Designing a minibinder against a bacterial DUF2147 domain-containing protein

The starting design was a minibinder of 73 residues, with two helices and their connecting loop set against a bacterial DUF2147 domain-containing protein. All structures and binding effects described here came from computation, and none is an experimental finding.

Target sequence: MYFLTIIYNMFFNSIKFLIVFTFIFVTNTSKSEEIPNLKGTWIGKNNTLSNQRGFRTWEKKVEILEQKDRRFKGTFSYTDGTKDFFGIIHPDNVTFTWVAANSRGYNIGKILEKNRISACYVESGIDATAGCADLTRK

Starting binder sequence: SRAVREAERIADDIEHYIENGDTFGEPGYGQDLLPIAKRERRRVAREHADDPDLPEALAILDESIARLERALA

Folding the sequences together gives this model.
């Protein structure tokens, strides 16, 4: 009688652990379903390589001004003005893409932490360019 | 011809900058573009020296460079 009771208790306890473990796993995956909020001012270094100008490092500032669901818009600055850009947070809630108005290139990026993103730019042309910005929200 | 097609591609890049500015935000890109365009003109002249259409290709590039000079002034 002890042998069957011990096996039953071990089996029942194992089922309890499986259920609890499954529940914890499910709740951890629900974190990835929340759409990140990217609104704010993002500043950091952009490291680029282009075929005419070589290796360059410069300060990039991006303003994300409006977000609705996964869709966001903002501006970035250059010497003589600002450019509008438009972006989308991908379904994985980690990756995003953005384009500037009339750009021949685009950015693909990652949300690294709540207040830290990377954004990598590529553009072809006579000074074909690739680069990545490491940006922090201020 | 290859010379003219290449000149048209380079001129298109210059024209796009004149109309739209820098679309990724690097400071001073337009000032760098002028010496780049002149360097590309020299390369086209060198690499297509035997192309009978080279004068047409260089005229396309010279017009785009002149427009860029005016836009940067």
């Amino acid at each position: 009688m002890y042998f069957l009771t011990i096996i039953y208790n071990m089996f029942f306890n194992s089922i309890k652990f499986l259920i609890v473990f499954t529940f914890i796993f499910v709740t951890n995956t629900s974190k990835s379903e929340e759409i990140p909020n990217l609104k704010g001012t993002w500043i950091g270094k952009n490291n680029t390589l282009s075929n005419q100008r070589g290796f360059r490092t410069w300060e990039k500032k991006v303003e994300i001004l409006e977000q609705k669901d996964r869709r966001f818009k903002g501006t970035f600055s250059y010497t003589d003005g600002t450019k509008d850009f438009f972006g989308i947070i991908h379904p994985d809630n980690v990756t995003f893409t953005w384009v500037a108005a009339n750009s021949r290139g685009y950015n693909i990026g990652k949300i690294l932490e709540k207040n830290r993103i990377s954004a990598c730019y590529v553009e072809s042309g006579i000074d074909a360019t690739a680069g990545c910005a490491d940006l922090t929200r201020k | 011809s290859r010379a003219v097609r290449e000149a048209e591609r380079i001129a298109d890049d210059i024209e796009h900058y004149i109309e739209n500015g820098d679309t990724f935000g690097e400071p001073g890109y337009g000032q760098d573009l002028l010496p780049i365009a002149k360097r590309e003109r020299r390369r086209v002249a060198r690499e297509h020296a035997d192309d009978p259409d080279l004068p047409e290709a260089l005229a396309i590039l010279d017009e785009s460079i002149a427009r860029l000079e005016r836009a940067l002034a």

On the binder's first helix, I10 and D13 lay against target I126, while D12 and D13 formed salt bridges with target R104. In the binder's loop, F24 rested on target W58 and Y121, and E26 paired with target R53 and R56. The second helix brought D32 to those same arginines and set I36 among target Q52, R53, I126 and D127. Each variant was made by editing the running best, initially this design, and was compared with it.

The first variant combined E26D, Y29H and R39V, and computed binding went down sharply. It could not be placed reliably on the target, so its contacts were unknown. The edits shortened the loop acid that reached target R53 and R56 and changed two second-helix residues, one lying against target R53 and one grazing Q52. Their effects could not be separated.

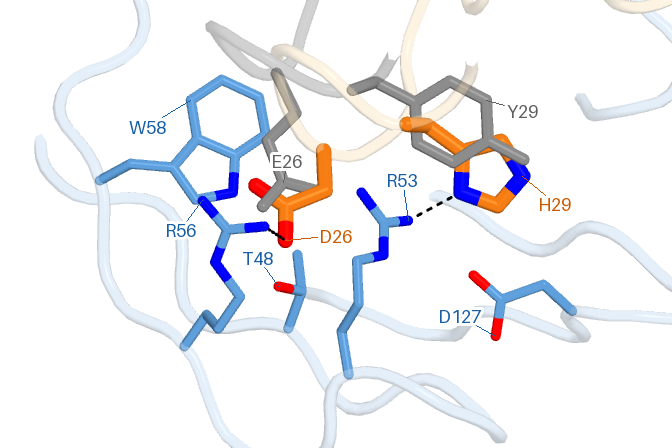
E26D and Y29H near target R53, R56 and W58, with old side chains in gray, new ones in orange and target residues in blue. Dashes in these pictures mark polar contacts in a single prediction; a bond that most other predictions lack is treated as absent in the text.

I10F with D32E gave a predicted loss. Binder I10 had touched target I126, and binder D32 had paired with target R53 and R56. Both replacements kept the general chemistry but added size, which may have disturbed the fit, although the model offered no dependable arrangement in which to check.

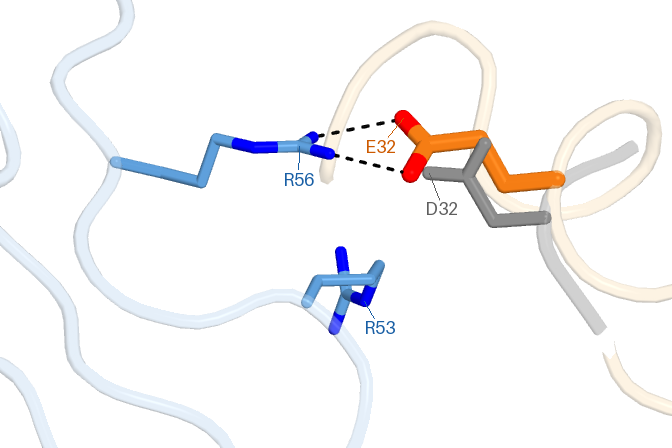
D32E beside target R53 and R56.

Y17R with D22N gave a predicted gain and became the running best. On the first helix, Y17 had made no lasting contact, whereas R17 formed a salt bridge with target E123 and lay against I126. Arginine suits such a spot, with a charged tip on a long, partly nonpolar stem. In the loop, N22 settled against target Y78. The new charge pair was a plausible source of the gain, which came despite binder D13 losing its bridge to target R104.

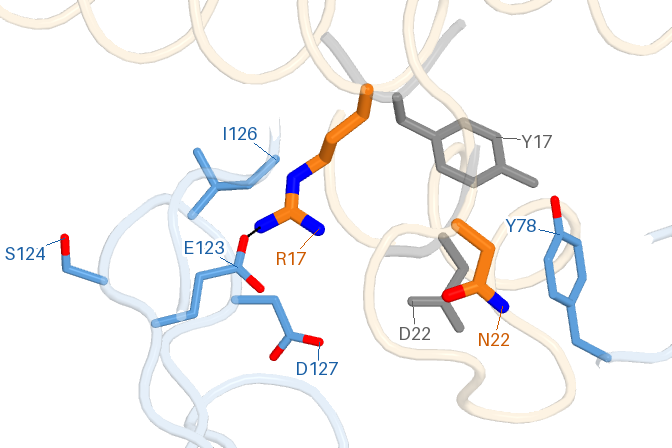
D22N and Y17R with target Y78, E123 and I126.

N22D with T23G left computed binding essentially unchanged, and neither edit was kept. Glycine gave up the threonine's hydrogen bond to target S103, while D22 made a backbone hydrogen bond with target Y121. Binder R17 and Y29 also picked up hydrogen bonds, so the exchanges may have balanced out.

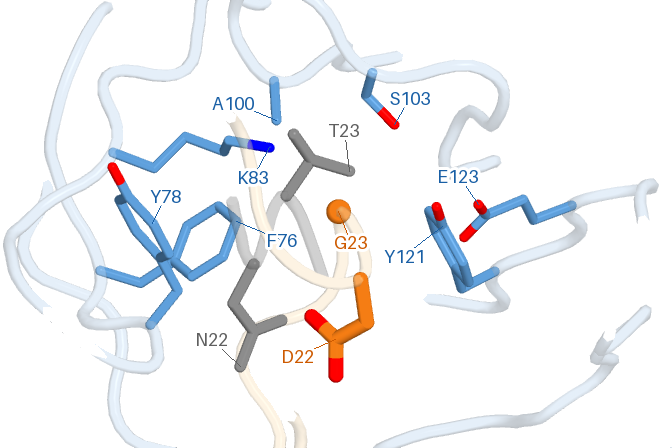
T23G and N22D near target Y78, S103 and Y121.

For D13K with E40Y, the predicted effect was strongly negative. Binder D13 had hydrogen-bonded to the backbone of target I126, and E40, on the second helix, to target Q52. Lysine cannot accept a hydrogen bond as aspartate can, and it would bring positive charge near target R104. With the variant's placement uncertain, that explanation remained an inference.

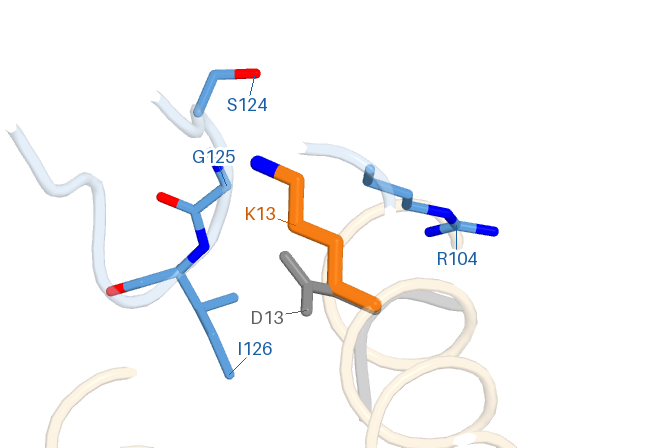
D13K near target R104 and I126, with the variant laid onto the earlier design's pose.

Computed binding went down with R17E and E26D. Reversing the charge at binder position 17 removed its contacts with target E123 and I126, as might be expected for an acid facing another acid. The shorter D26 still paired with target R53 and R56, though it lay less closely against them, and binder D32 lost its bridge to target R56.

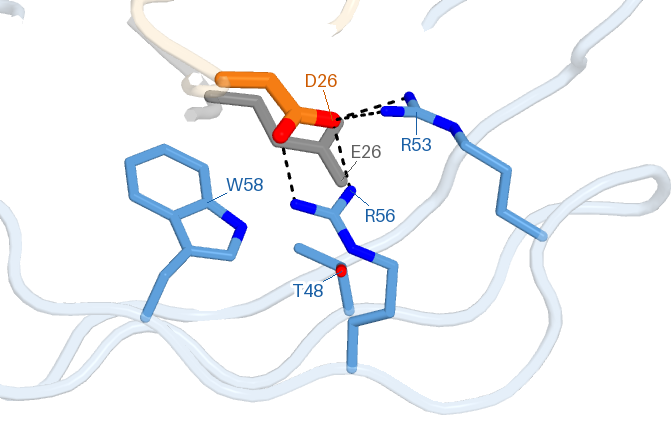
E26D with target R53, R56 and W58.

D13N with F24L brought a large predicted loss and no trustworthy model of the complex. Asparagine removed the charge from the binder residue that bonded to the backbone of target I126. Leucine replaced a ring that had rested on target T48, W58 and Y121. Either change could have contributed.

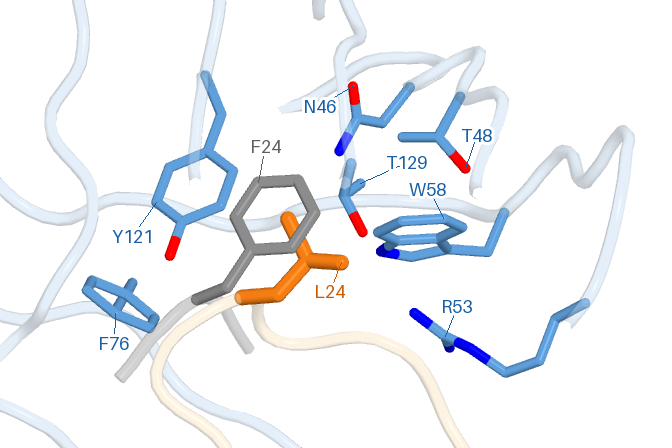
F24L among target T48, W58 and Y121.

T23D with F24G had a roughly neutral predicted effect and was set aside. Binder D23 kept the hydrogen bond to target S103 and added a salt bridge with K83, though it sat near the like charge of target E123. G24 made only a backbone hydrogen bond to target K60. The phenylalanine ring thus seemed dispensable, at least with D23 there to compensate.

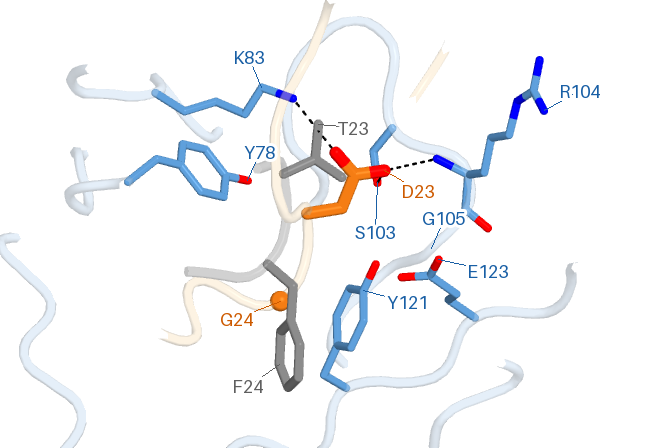
T23D and F24G near target K83, S103, Y121 and E123.

Pairing D13N with I36F sent computed binding far down. Binder I36 had fitted among target Q52, R53, I126 and D127, where a rigid ring might be too bulky. No reliable arrangement emerged, however, and this second appearance of D13N in a loss also cast suspicion on removing that charge.

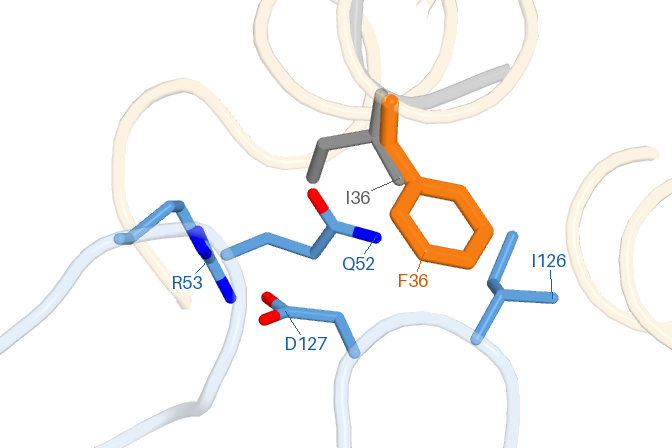
I36F among target Q52, R53, I126 and D127, with the variant laid onto the earlier design's pose.

The predicted effect of I10F with G21Q was strongly negative, and the binder's position was unresolved. Phenylalanine again may have fitted poorly against target I126. Binder G21 had made no stable contact, but glycine allows backbone turns that other residues resist, so replacing it could have strained the loop.

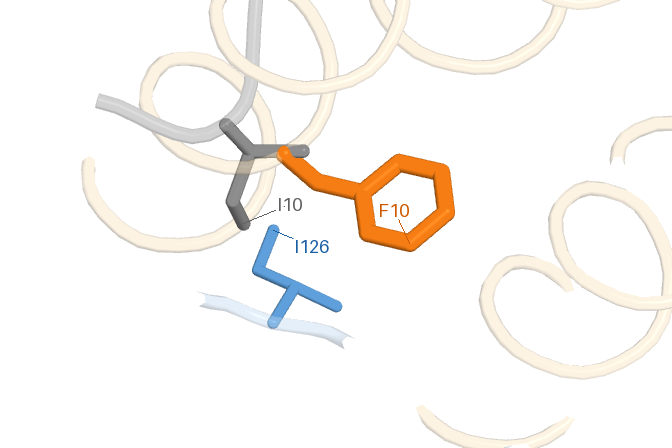
I10F beside target I126.

G21A with E26Q produced a large predicted loss. Neutral Q26 still touched target W58 and hydrogen-bonded to R53, but the salt bridges to R53 and R56 were gone. Binder A21 made no steady contact, while neighboring N20 lost its hold on target K83 and N102. Lost charge pairing and a shifted loop were both plausible causes.

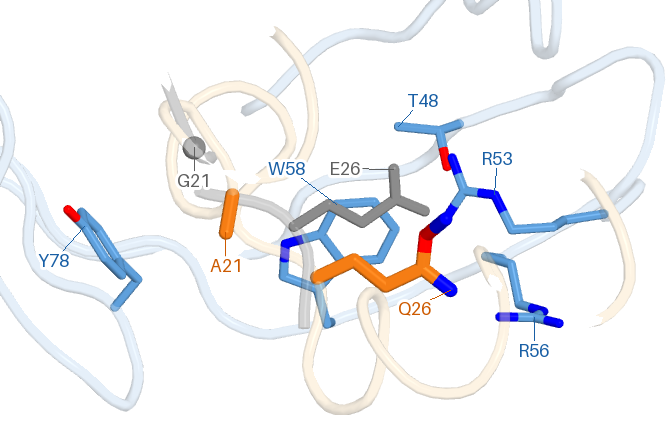
E26Q and G21A with target R53, R56, W58 and Y78.

With D12G and D13P, computed binding fell steeply. The edits removed the binder acids that had engaged target R104 and the backbone of I126. Glycine and proline also tend to destabilize helices, so the first helix itself may have suffered, though the modelled complex was too uncertain to say.

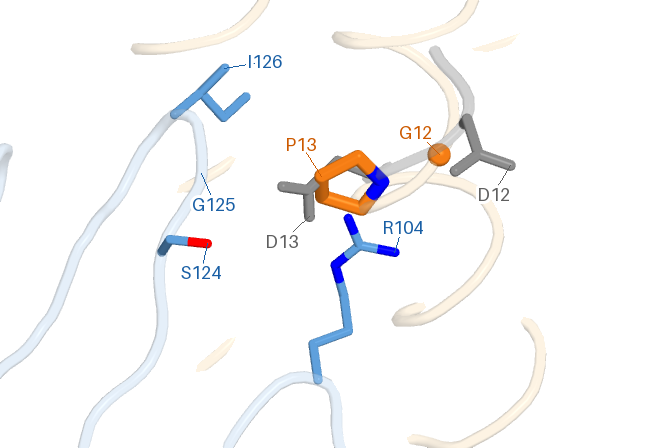
D13P and D12G near target R104, G125 and I126.

T23G with E40Y yielded a predicted gain, and both edits entered the running best. Binder Y40 preserved a hydrogen bond to target Q52, laid its ring against Q52 and I126, and bonded to the I126 backbone. Tyrosine offers both a broad surface and a polar tip for this mixed patch. G23 made a backbone hydrogen bond with target E123. The result suggested that D13K had driven the earlier loss involving E40Y.

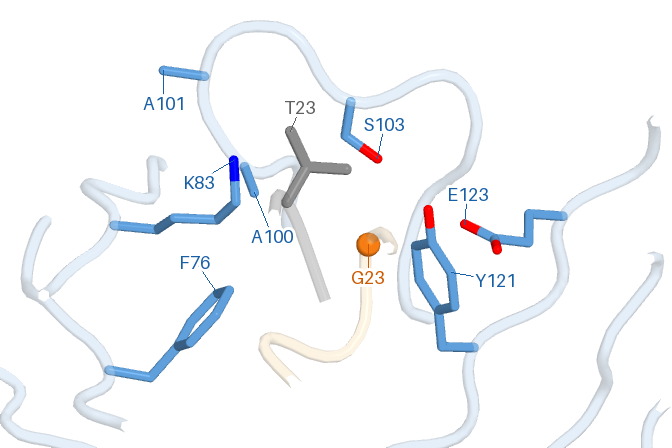
T23G near target S103, Y121 and E123.

Together, D13E, R17L and G23E caused a large predicted loss. Binder E13 retained the aspartate's contacts. L17 still touched target I126 but lost the bridge to E123 and a bond to the S124 backbone. Binder E23 rested on target Y121 and no longer bonded to E123. Losing both links to that acid may have mattered.

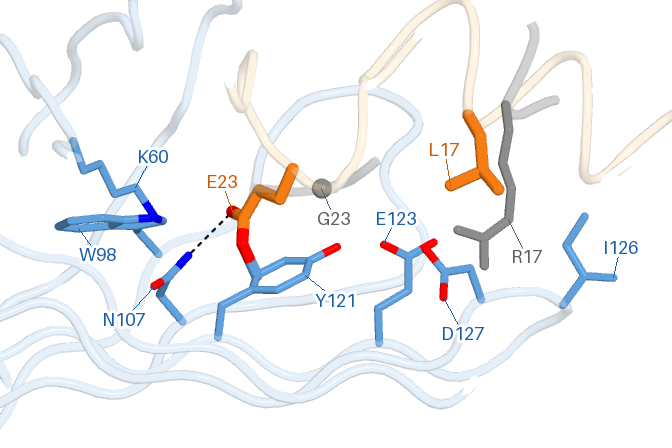
G23E and R17L near target Y121, E123 and I126.

Computed binding went up with N22D, F24D and H48F, making this the running best. Binder D24 stayed against target W58 and Y121 and traded the ring's wider contacts for a salt bridge with K60 and a hydrogen bond to N107. This aromatic patch had polar neighbors that phenylalanine's side chain could not satisfy, a likely though unisolated reason for the gain. Binder D22 only brushed the target, and F48, on the second helix, made no lasting contact.

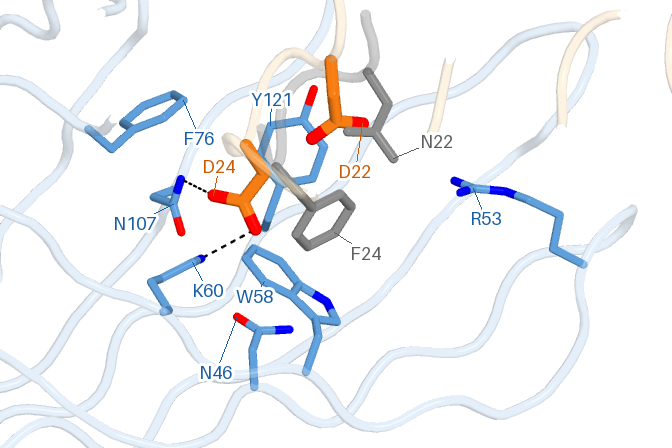
F24D and N22D with target W58, K60, N107 and Y121.

D13E with E26D had a strongly negative predicted effect. Both acids kept their partners, so their own contacts did not explain it. Elsewhere, binder D32 and I36 lost contacts with target R53, and binder D24 lost its bond to target N107. Changing side-chain length may have shifted the wider interface.

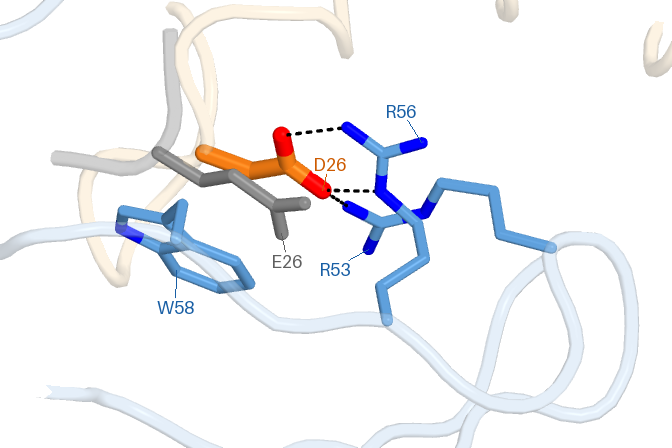
E26D against target R53, R56 and W58.

For D24P with I36L, computed binding dropped substantially. Binder P24 kept a backbone hydrogen bond to target K60 but gave up the salt bridge and the contacts with N107 and W58. Binder L36 still touched target Q52 and I126 but no longer R53 or D127, suggesting that branching mattered as well as nonpolar character.

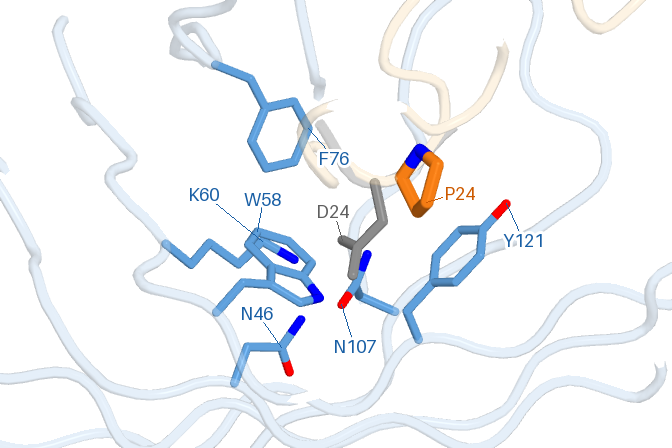
D24P near target W58, K60, N107 and Y121.

E26V with I36R resulted in a large predicted loss. Valine touched target W58 but could not pair with R53 or R56. Binder R36 gained a salt bridge with target D127, yet left I126 and brought positive charge close to R53. The new bridge apparently could not offset those costs.

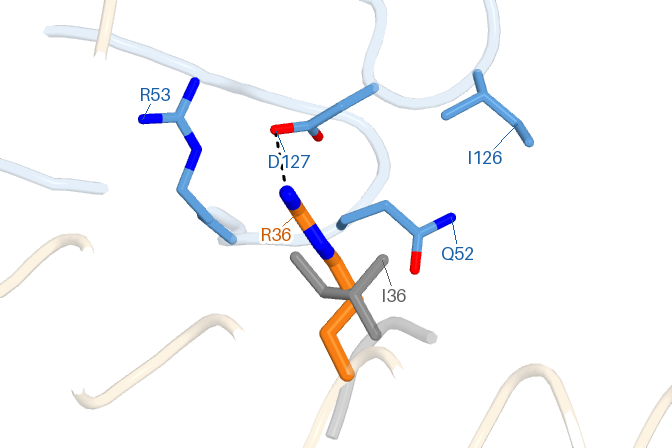
I36R among target Q52, R53, I126 and D127.

The best design overall was the variant made with N22D, F24D and H48F. It differed from the start by Y17R, T23G, F24D, E40Y and H48F, position 22 having returned to aspartate. Its predicted binding was far better than the starting design's, and its interface was modelled with confidence.

Final binder sequence: SRAVREAERIADDIEHRIENGDGDGEPGYGQDLLPIAKRYRRRVAREFADDPDLPEALAILDESIARLERALA

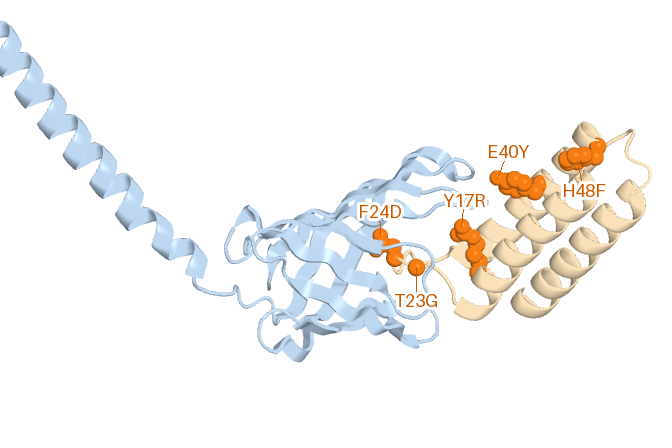
The final complex, with the target in pale blue, the binder in pale orange and side chains that differ from the start as orange spheres.

The predictions favored a binder that surrounded target I126 with fitted side chains and matched the nearby charges. On the first helix, that meant isoleucine at 10, aspartate at 13 for the target's I126 backbone, and arginine at 17 for target E123, with the retained D12 facing target R104. In the loop, they favored aspartate at 24 for target K60 and N107, and glutamate at 26 for target R53 and R56, while positions 22 and 23 were more tolerant. On the second helix, they favored aspartate at 32 for target R53, isoleucine at 36, and tyrosine at 40 against target Q52 and I126.

The predictions argued against replacing binder D13, E26 or I36, even with close relatives, and against removing the positive charge at 17, enlarging I10, replacing G21 or placing proline at 13 or 24. Because every variant carried several edits, these preferences are inferences, best supported where different combinations pointed the same way.